A tryptophan on a loop, just beyond the end of a strand, was the landmark of this site. Around it lay strands carrying valines, a tyrosine and another tryptophan, with several arginines nearby. The target was an N-acetyltransferase domain-containing protein from Micromonosporaceae, and the binder was a helical minibinder of 71 residues. All the structures and binding outcomes described here were computed rather than measured.

Target sequence: MGRADNAHRQRWRRPSSARQGDIVTAVVSHVRWPCPDEPGVPARYFWAMAVDTAHQHRGHGRRLLTAVAALARASGELVMWADARESAVGFYVACGARVSGEPYVDDGSGLIVRHVVFTIS

Starting binder sequence: LQKAKDILKKLIEDPEIKLELIEDVTDEAEDELERLKKKGNEKEAPKVLKEYKEITTELAKRLFEVQKKNQ

Here is the predicted structure of the unmutated complex.
């Protein structure tokens, strides 16, 4: 019976939300995709990170990022990164990210963003 | 990709969203990008990623809109 191994492999692709009871409190999307500032380094790109305003400052975002980092580690990825608005940079740095590169205009959103990069250890 | 577009279309017609839909789209994105890499179609990958990003961003926004309505 390989049930436990099979379930483990399937679920490592699923850390995209945090909950409190039946309420989804945070979400994030992510895929394997290179960081522009770390060419050749296996990386996990994340975006659409959001924490429900009613549940902010309760650690839901940090826990979700920790889960994505664990997936990245299991997947052989050495960094995880995002395009962060300036208003969110403080949060990511508090979670352990470094800021990389200069601010730029994200062509999808039109917002000024910077890369935030987490080293996966 | 077409499966993810179908999911978004169903949400427009029936606005109740479930977390499972976001997870399904994320899994599809990873699988499709990996297939493009294996087939040597890497030049198509940025366009495909952009489309998945748009869909998942909209799904995330709608998820919280539905939760506000139910509170």
């Amino acid at each position: 019976m390989g049930r436990a191994d099979n379930a483990h492999r399937q679920r490592w692709r699923r850390p995209s939300s945090a909950r409190q009871g039946d309420i989804v409190t945070a979400v994030v999307s992510h895929v394997r995709w290179p960081c522009p500032d770390e060419p050749g380094v296996p990386a996990r790109y994340f975006w659409a990170m959001a924490v429900d305003t009613a549940h902010q400052h309760r650690g839901h975002g940090r826990r979700l990022l920790t889960a994505v980092a664990a997936l990245a580690r299991a997947s052989g990825e050495l960094v995880m990164w995002a395009d962060a608005r300036e208003s969110a940079v403080g949060f990511y740095v508090a979670c352990g990210a470094r800021v990389s590169g200069e601010p730029y205009v994200d062509d999808g959103s039109g917002l000024i963003v910077r890369h935030v990069v987490f080293t996966i250890s | 990709l077409q499966k993810a577009k179908d999911i978004l279309k169903k949400l427009i017609e029936d606005p109740e969203i479930k977390l499972e839909l976001i997870e399904d789209v994320t899994d599809e994105a990873e699988d499709e990008l990996e297939r493009l890499k294996k087939k040597g179609n890497e030049k198509e990958a940025p366009k495909v990623l952009k489309e998945y990003k748009e869909i998942t961003t909209e799904l995330a926004k709608r998820l919280f809109e539905v939760q506000k309505k139910n509170q």

In the starting model, the binder's L33, A45, P46 and L49 gathered around that loop tryptophan, the target's W33. The binder's second helix also supplied E30 and D31, paired with target R44 and R13. Its third helix ran past target Y45 and W47 and reached the area around V24. Each round made one mutation in the working design, meaning the best one up to that point, and was judged against it.

The first round tried L33K, and predicted binding fell sharply. The leucine, on the second helix, had rested against target V31 and W33. Lysine kept both contacts and added a hydrogen bond to the target's R32 backbone. Elsewhere, binder K53 gained a salt bridge to target D106, while binder E30 lost its bridge to R44. The new contacts evidently did not compensate, perhaps because a charged side chain was a poor substitute for leucine on this nonpolar patch.

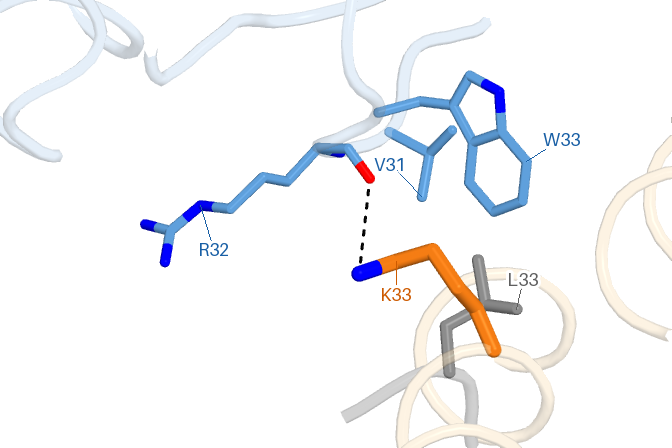
L33K beside target V31, R32 and W33, with the old side chain in gray, the new one in orange and the target's residues in blue. In every panel, a dashed line is a polar contact in that particular model; the discussion ignores those that don't recur across predictions.

With L33N, recognition of the target was expected to deteriorate severely. The complex could not be modelled with confidence, so there were no new contacts to read. Asparagine is close to leucine in size but polar, which suggested that V31 and W33 needed a hydrophobic partner.

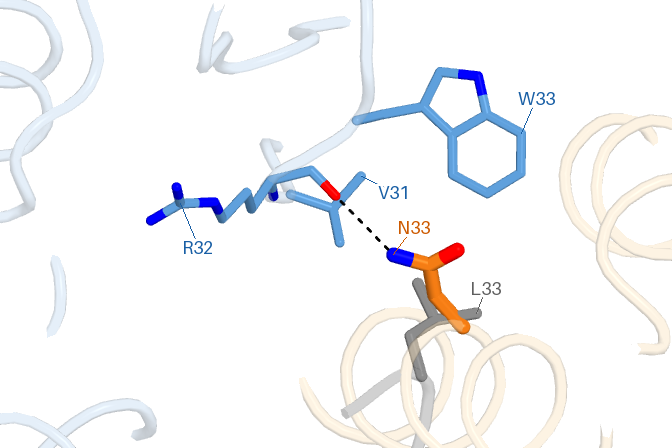
L33N with target V31, R32 and W33.

What Q71K produced was essentially unaltered binding in the prediction. Neither residue at the binder's C-terminus held a lasting contact with the target. Binder L19 picked up target V24, to no apparent benefit, and the working design kept its glutamine.

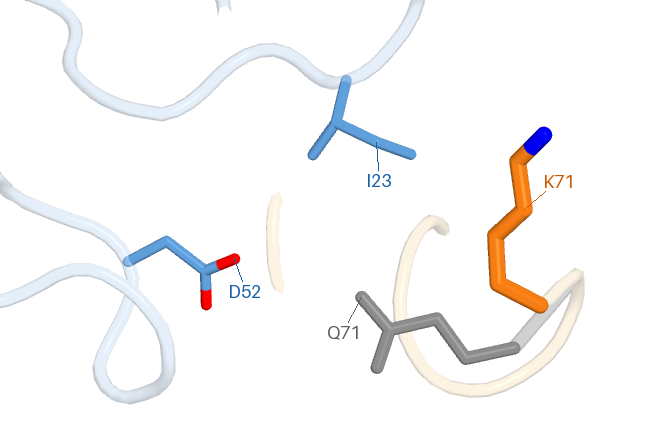
Q71K with target I23 and D52.

Q67L seemed not to matter for modelled binding. The glutamine, late in the third helix, had lain against target V24 and hydrogen-bonded to its backbone. Leucine kept the contact but could not make the bond, so that bond was probably dispensable, or offset by a better nonpolar fit.

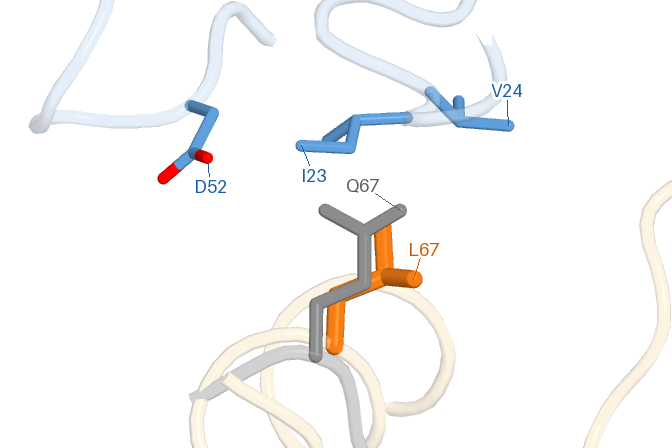
Q67L with target I23, V24 and D52.

The Q67M mutation spared predicted affinity. Methionine left V24 and settled against target D52. Meanwhile binder L19 reached V24, binder E30 touched R14, and binder F64 lost target T25 and A26. This end of the interface apparently could rearrange at little cost. Neither replacement for Q67 was kept.

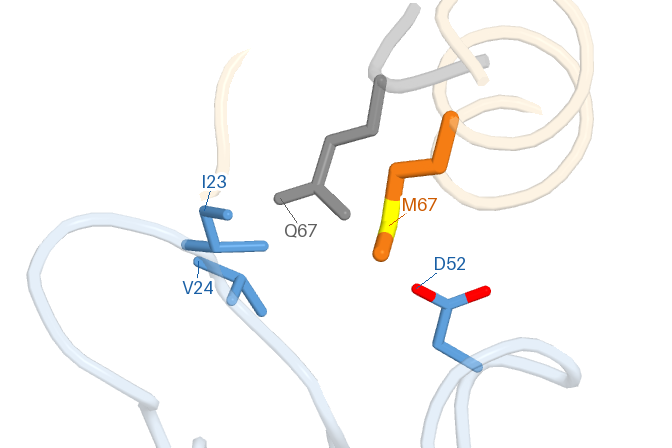
Q67M with target I23, V24 and D52.

The takeaway for L33Y was that computed binding deteriorated badly. Tyrosine still touched target W33 but lost V31, presumably because its broad ring could not sit where leucine had. Taken with lysine and asparagine, this pointed to a need for both nonpolar character and a compact shape, and L33 stayed.

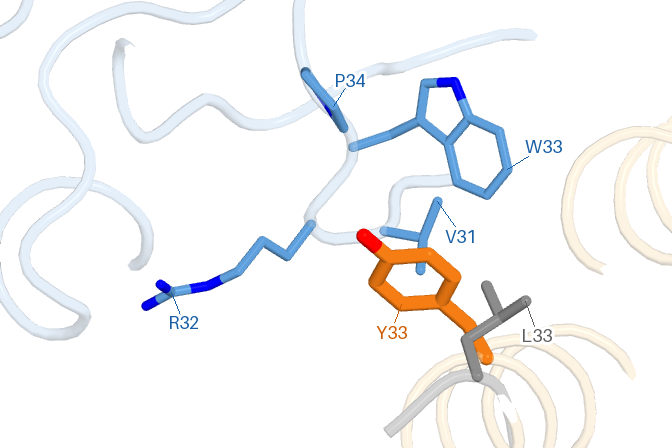
L33Y with target V31, R32, W33 and P34.

Next came E30D, and binding held steady, per the model. The glutamate, on the second helix, had touched target V31, hydrogen-bonded to the R32 backbone and paired with R44. The shorter aspartate kept the V31 contact and the backbone bond, but formed its salt bridges with R14 and R32. Binder D27 and E34 also came against R14 and R32, respectively. With so many arginines in reach, either acid could apparently find a partner. E30 was retained.

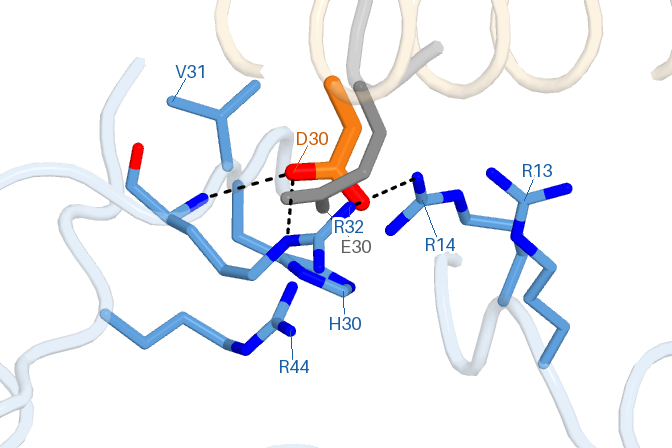
E30D among target R13, R14, H30, V31, R32 and R44.

With K53E, recognition of the target was predicted to worsen. The lysine, midway along the third helix, had stretched across target Y45 and W47 and hydrogen-bonded to Y45. Glutamate touched only W47, and a new contact between binder F64 and target V51 did not rescue it. Lysine's long hydrocarbon stem and positive tip suit aromatic rings, so the cost probably came from losing Y45, reversing the charge, or both. The mutation was dropped.

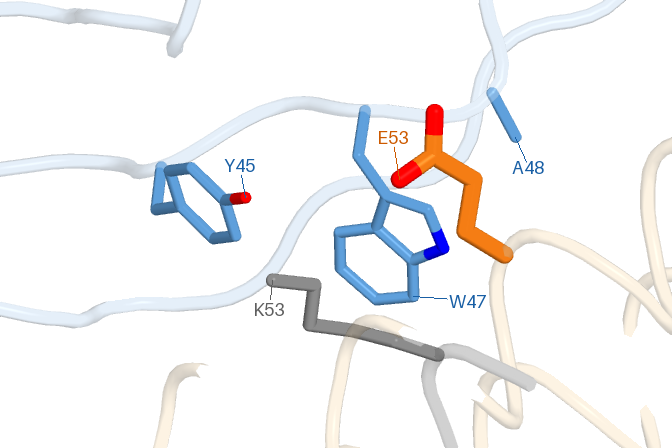
K53E with target Y45, W47 and A48.

L49K produced weaker modelled binding. One turn before K53, the leucine had nestled among target W33, Y45 and W47. Lysine kept W33 and Y45 but lost W47, and binder L33 slipped off V31. Salt bridges appeared from binder E23 to R13 and from K53 to D106, yet they seemed a poor exchange for a well-filled aromatic cluster. Leucine remained.

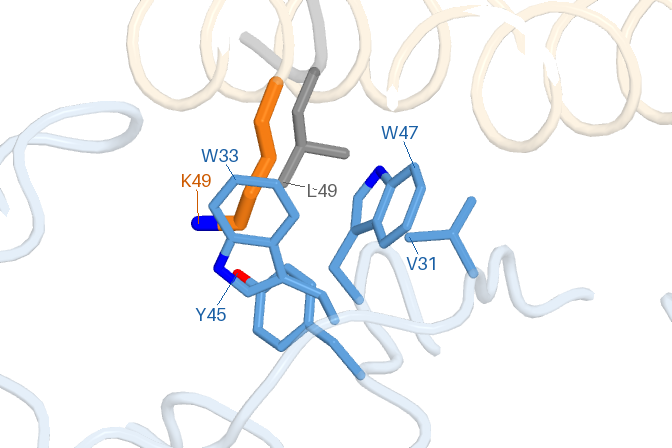
L49K with target V31, W33, Y45 and W47.

P46L appeared to make little difference to predicted binding. The proline, near the start of the third helix, had leaned on target W33, whereas leucine only grazed it. That contact was probably a minor part of the grip on the tryptophan, and with nothing gained, the proline stayed.

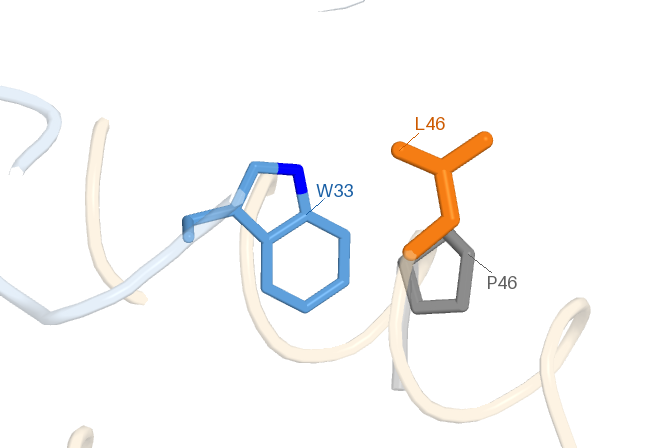
P46L beside target W33.

The K37S mutation left computed affinity about where it was. Neither side chain at this position on the second helix engaged the target consistently, which fitted the result. Binder T26 moved closer to target S29, but the mutation was not carried forward.

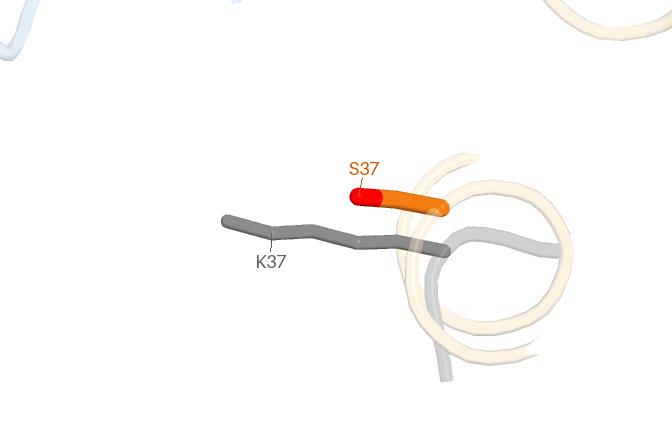
K37S, with no target residue close enough to be drawn.

For A45Q, the upshot was that predicted binding held steady. Alanine and glutamine both lay against target W33 from the start of the third helix. Room for a longer, polar side chain suggested that this position was on the rim of the patch. The working design was still the starting sequence.

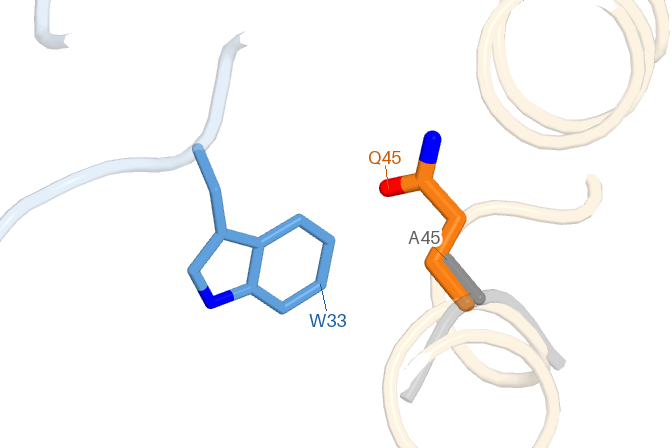
A45Q beside target W33.

When L49E was tried, modelled binding dropped steeply. No reliable placement of the binder emerged, so the explanation rested on the leucine's old contacts with W33, Y45 and W47. Both charged replacements had done worse than leucine. Lysine may have been the milder because its longer stem and positive charge get along better with aromatic faces than a carboxylate does. The mutation was discarded.

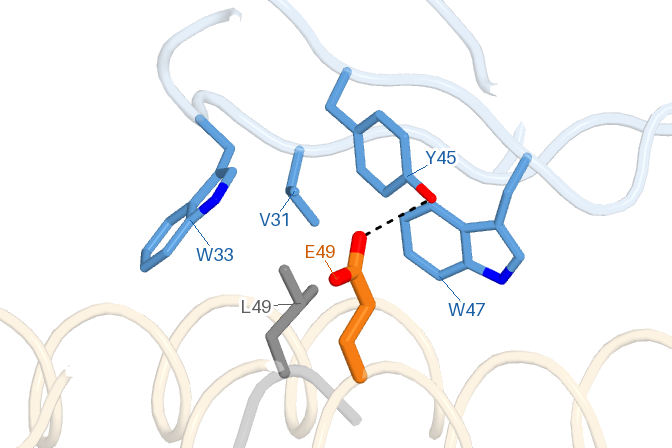
L49E with target V31, W33, Y45 and W47.

With T26E, recognition of the target was expected to improve. The threonine, on the second helix, had only brushed target S29 and H30. Glutamate reached further, lying against R14 and S29 and hydrogen-bonding to S16 and S29, while binder E23 gained a salt bridge to R13. The likely advantage was a side chain long enough to reach the serines, with a charge that suited the arginine-rich surroundings. T26E entered the working design.

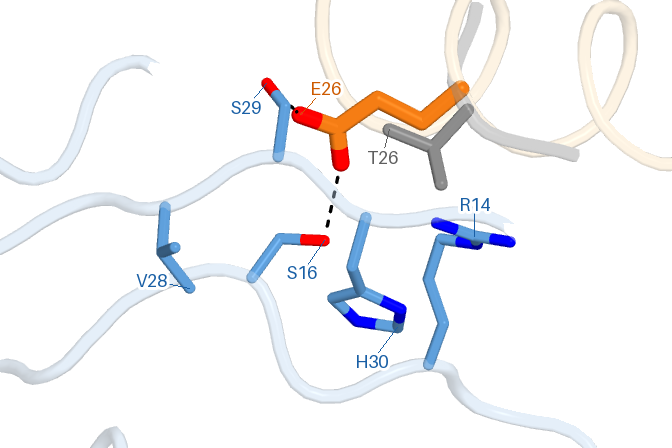
T26E with target R14, S16, V28, S29 and H30.

Added to that design, L11K gave tighter predicted binding. This position lay in a binder loop, and neither leucine nor lysine made a persistent contact with the target. Elsewhere, binder E16 gained a salt bridge to target R19, while binder L63 and F64 lost touch with V24. The mutation may have shifted how the binder sat, but the contacts did not establish why it helped. It was carried forward alongside T26E.

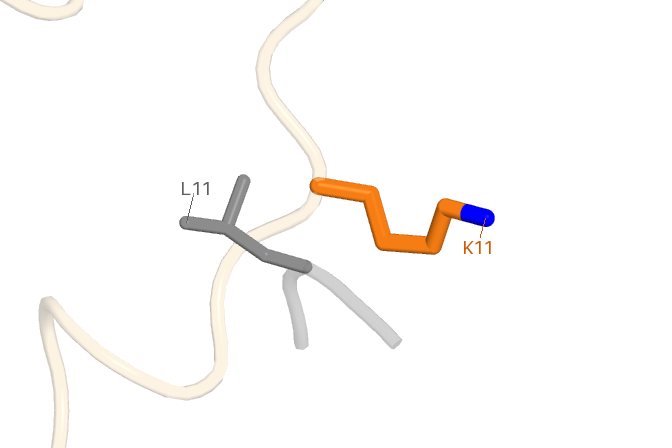
L11K, with no target residue near enough to be shown.

Q67W seemed to hurt binding in the model. In the working design, the glutamine lay against target I23 and V24 and still hydrogen-bonded to the V24 backbone. Tryptophan touched both residues and D22 as well, but lost the bond. Leucine and methionine had given up that bond without penalty, although in the starting sequence, so the likelier trouble was a bulky ring beside the acidic D22. Glutamine was kept.

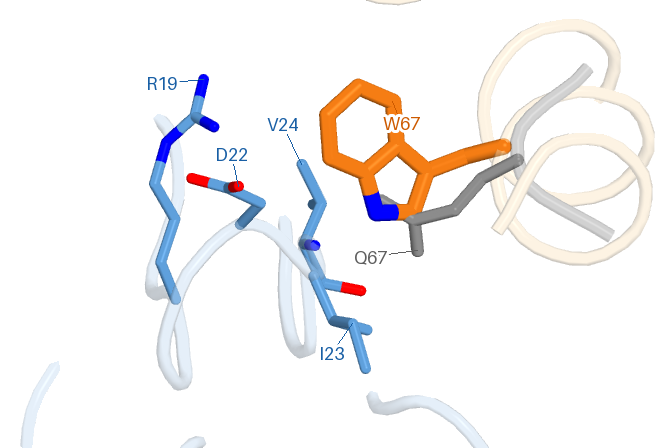
Q67W with target R19, D22, I23 and V24.

The best design overall was therefore the starting binder with T26E and L11K. It was predicted to bind far better than the start, and its interface was modelled with confidence.

Final binder sequence: LQKAKDILKKKIEDPEIKLELIEDVEDEAEDELERLKKKGNEKEAPKVLKEYKEITTELAKRLFEVQKKNQ

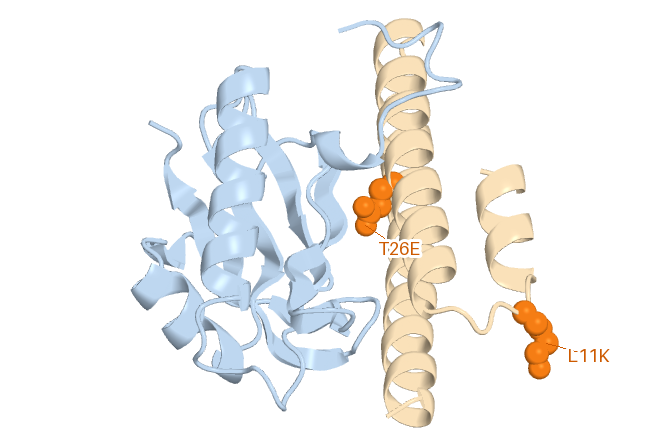
The whole final complex, with the target in pale blue, the binder in pale orange and the side chains changed by L11K and T26E as orange spheres.

What the predictions favored, above all, was a compact hydrophobic core on the binder: leucine at position 33 against target V31 and W33, and leucine at 49 among W33, Y45 and W47. Charge was best avoided at both, as were a small polar group or an aromatic ring at 33. Next to this core, binder position 53 did better with lysine spanning Y45 and W47 than with glutamate.

Acidic side chains belonged on the second helix, facing the target's arginines and serines. The models favored glutamate at binder position 26 for S16 and S29, and accepted either acid at 30. In the final complex, binder E16 paired with R19, D27 with R14, and E30 with R14 and R44, though E16 and D27 were never varied. Nor were binder L19, T56 and F64, which met target S17, W47, and V27 and D52, respectively.

Lysine was preferred to leucine at binder position 11, apparently for an indirect reason. Positions 37, 45, 46 and 71 each tolerated the one substitution tried. At 67, the predictions allowed a medium-sized side chain, polar or not, and argued against one as bulky as tryptophan.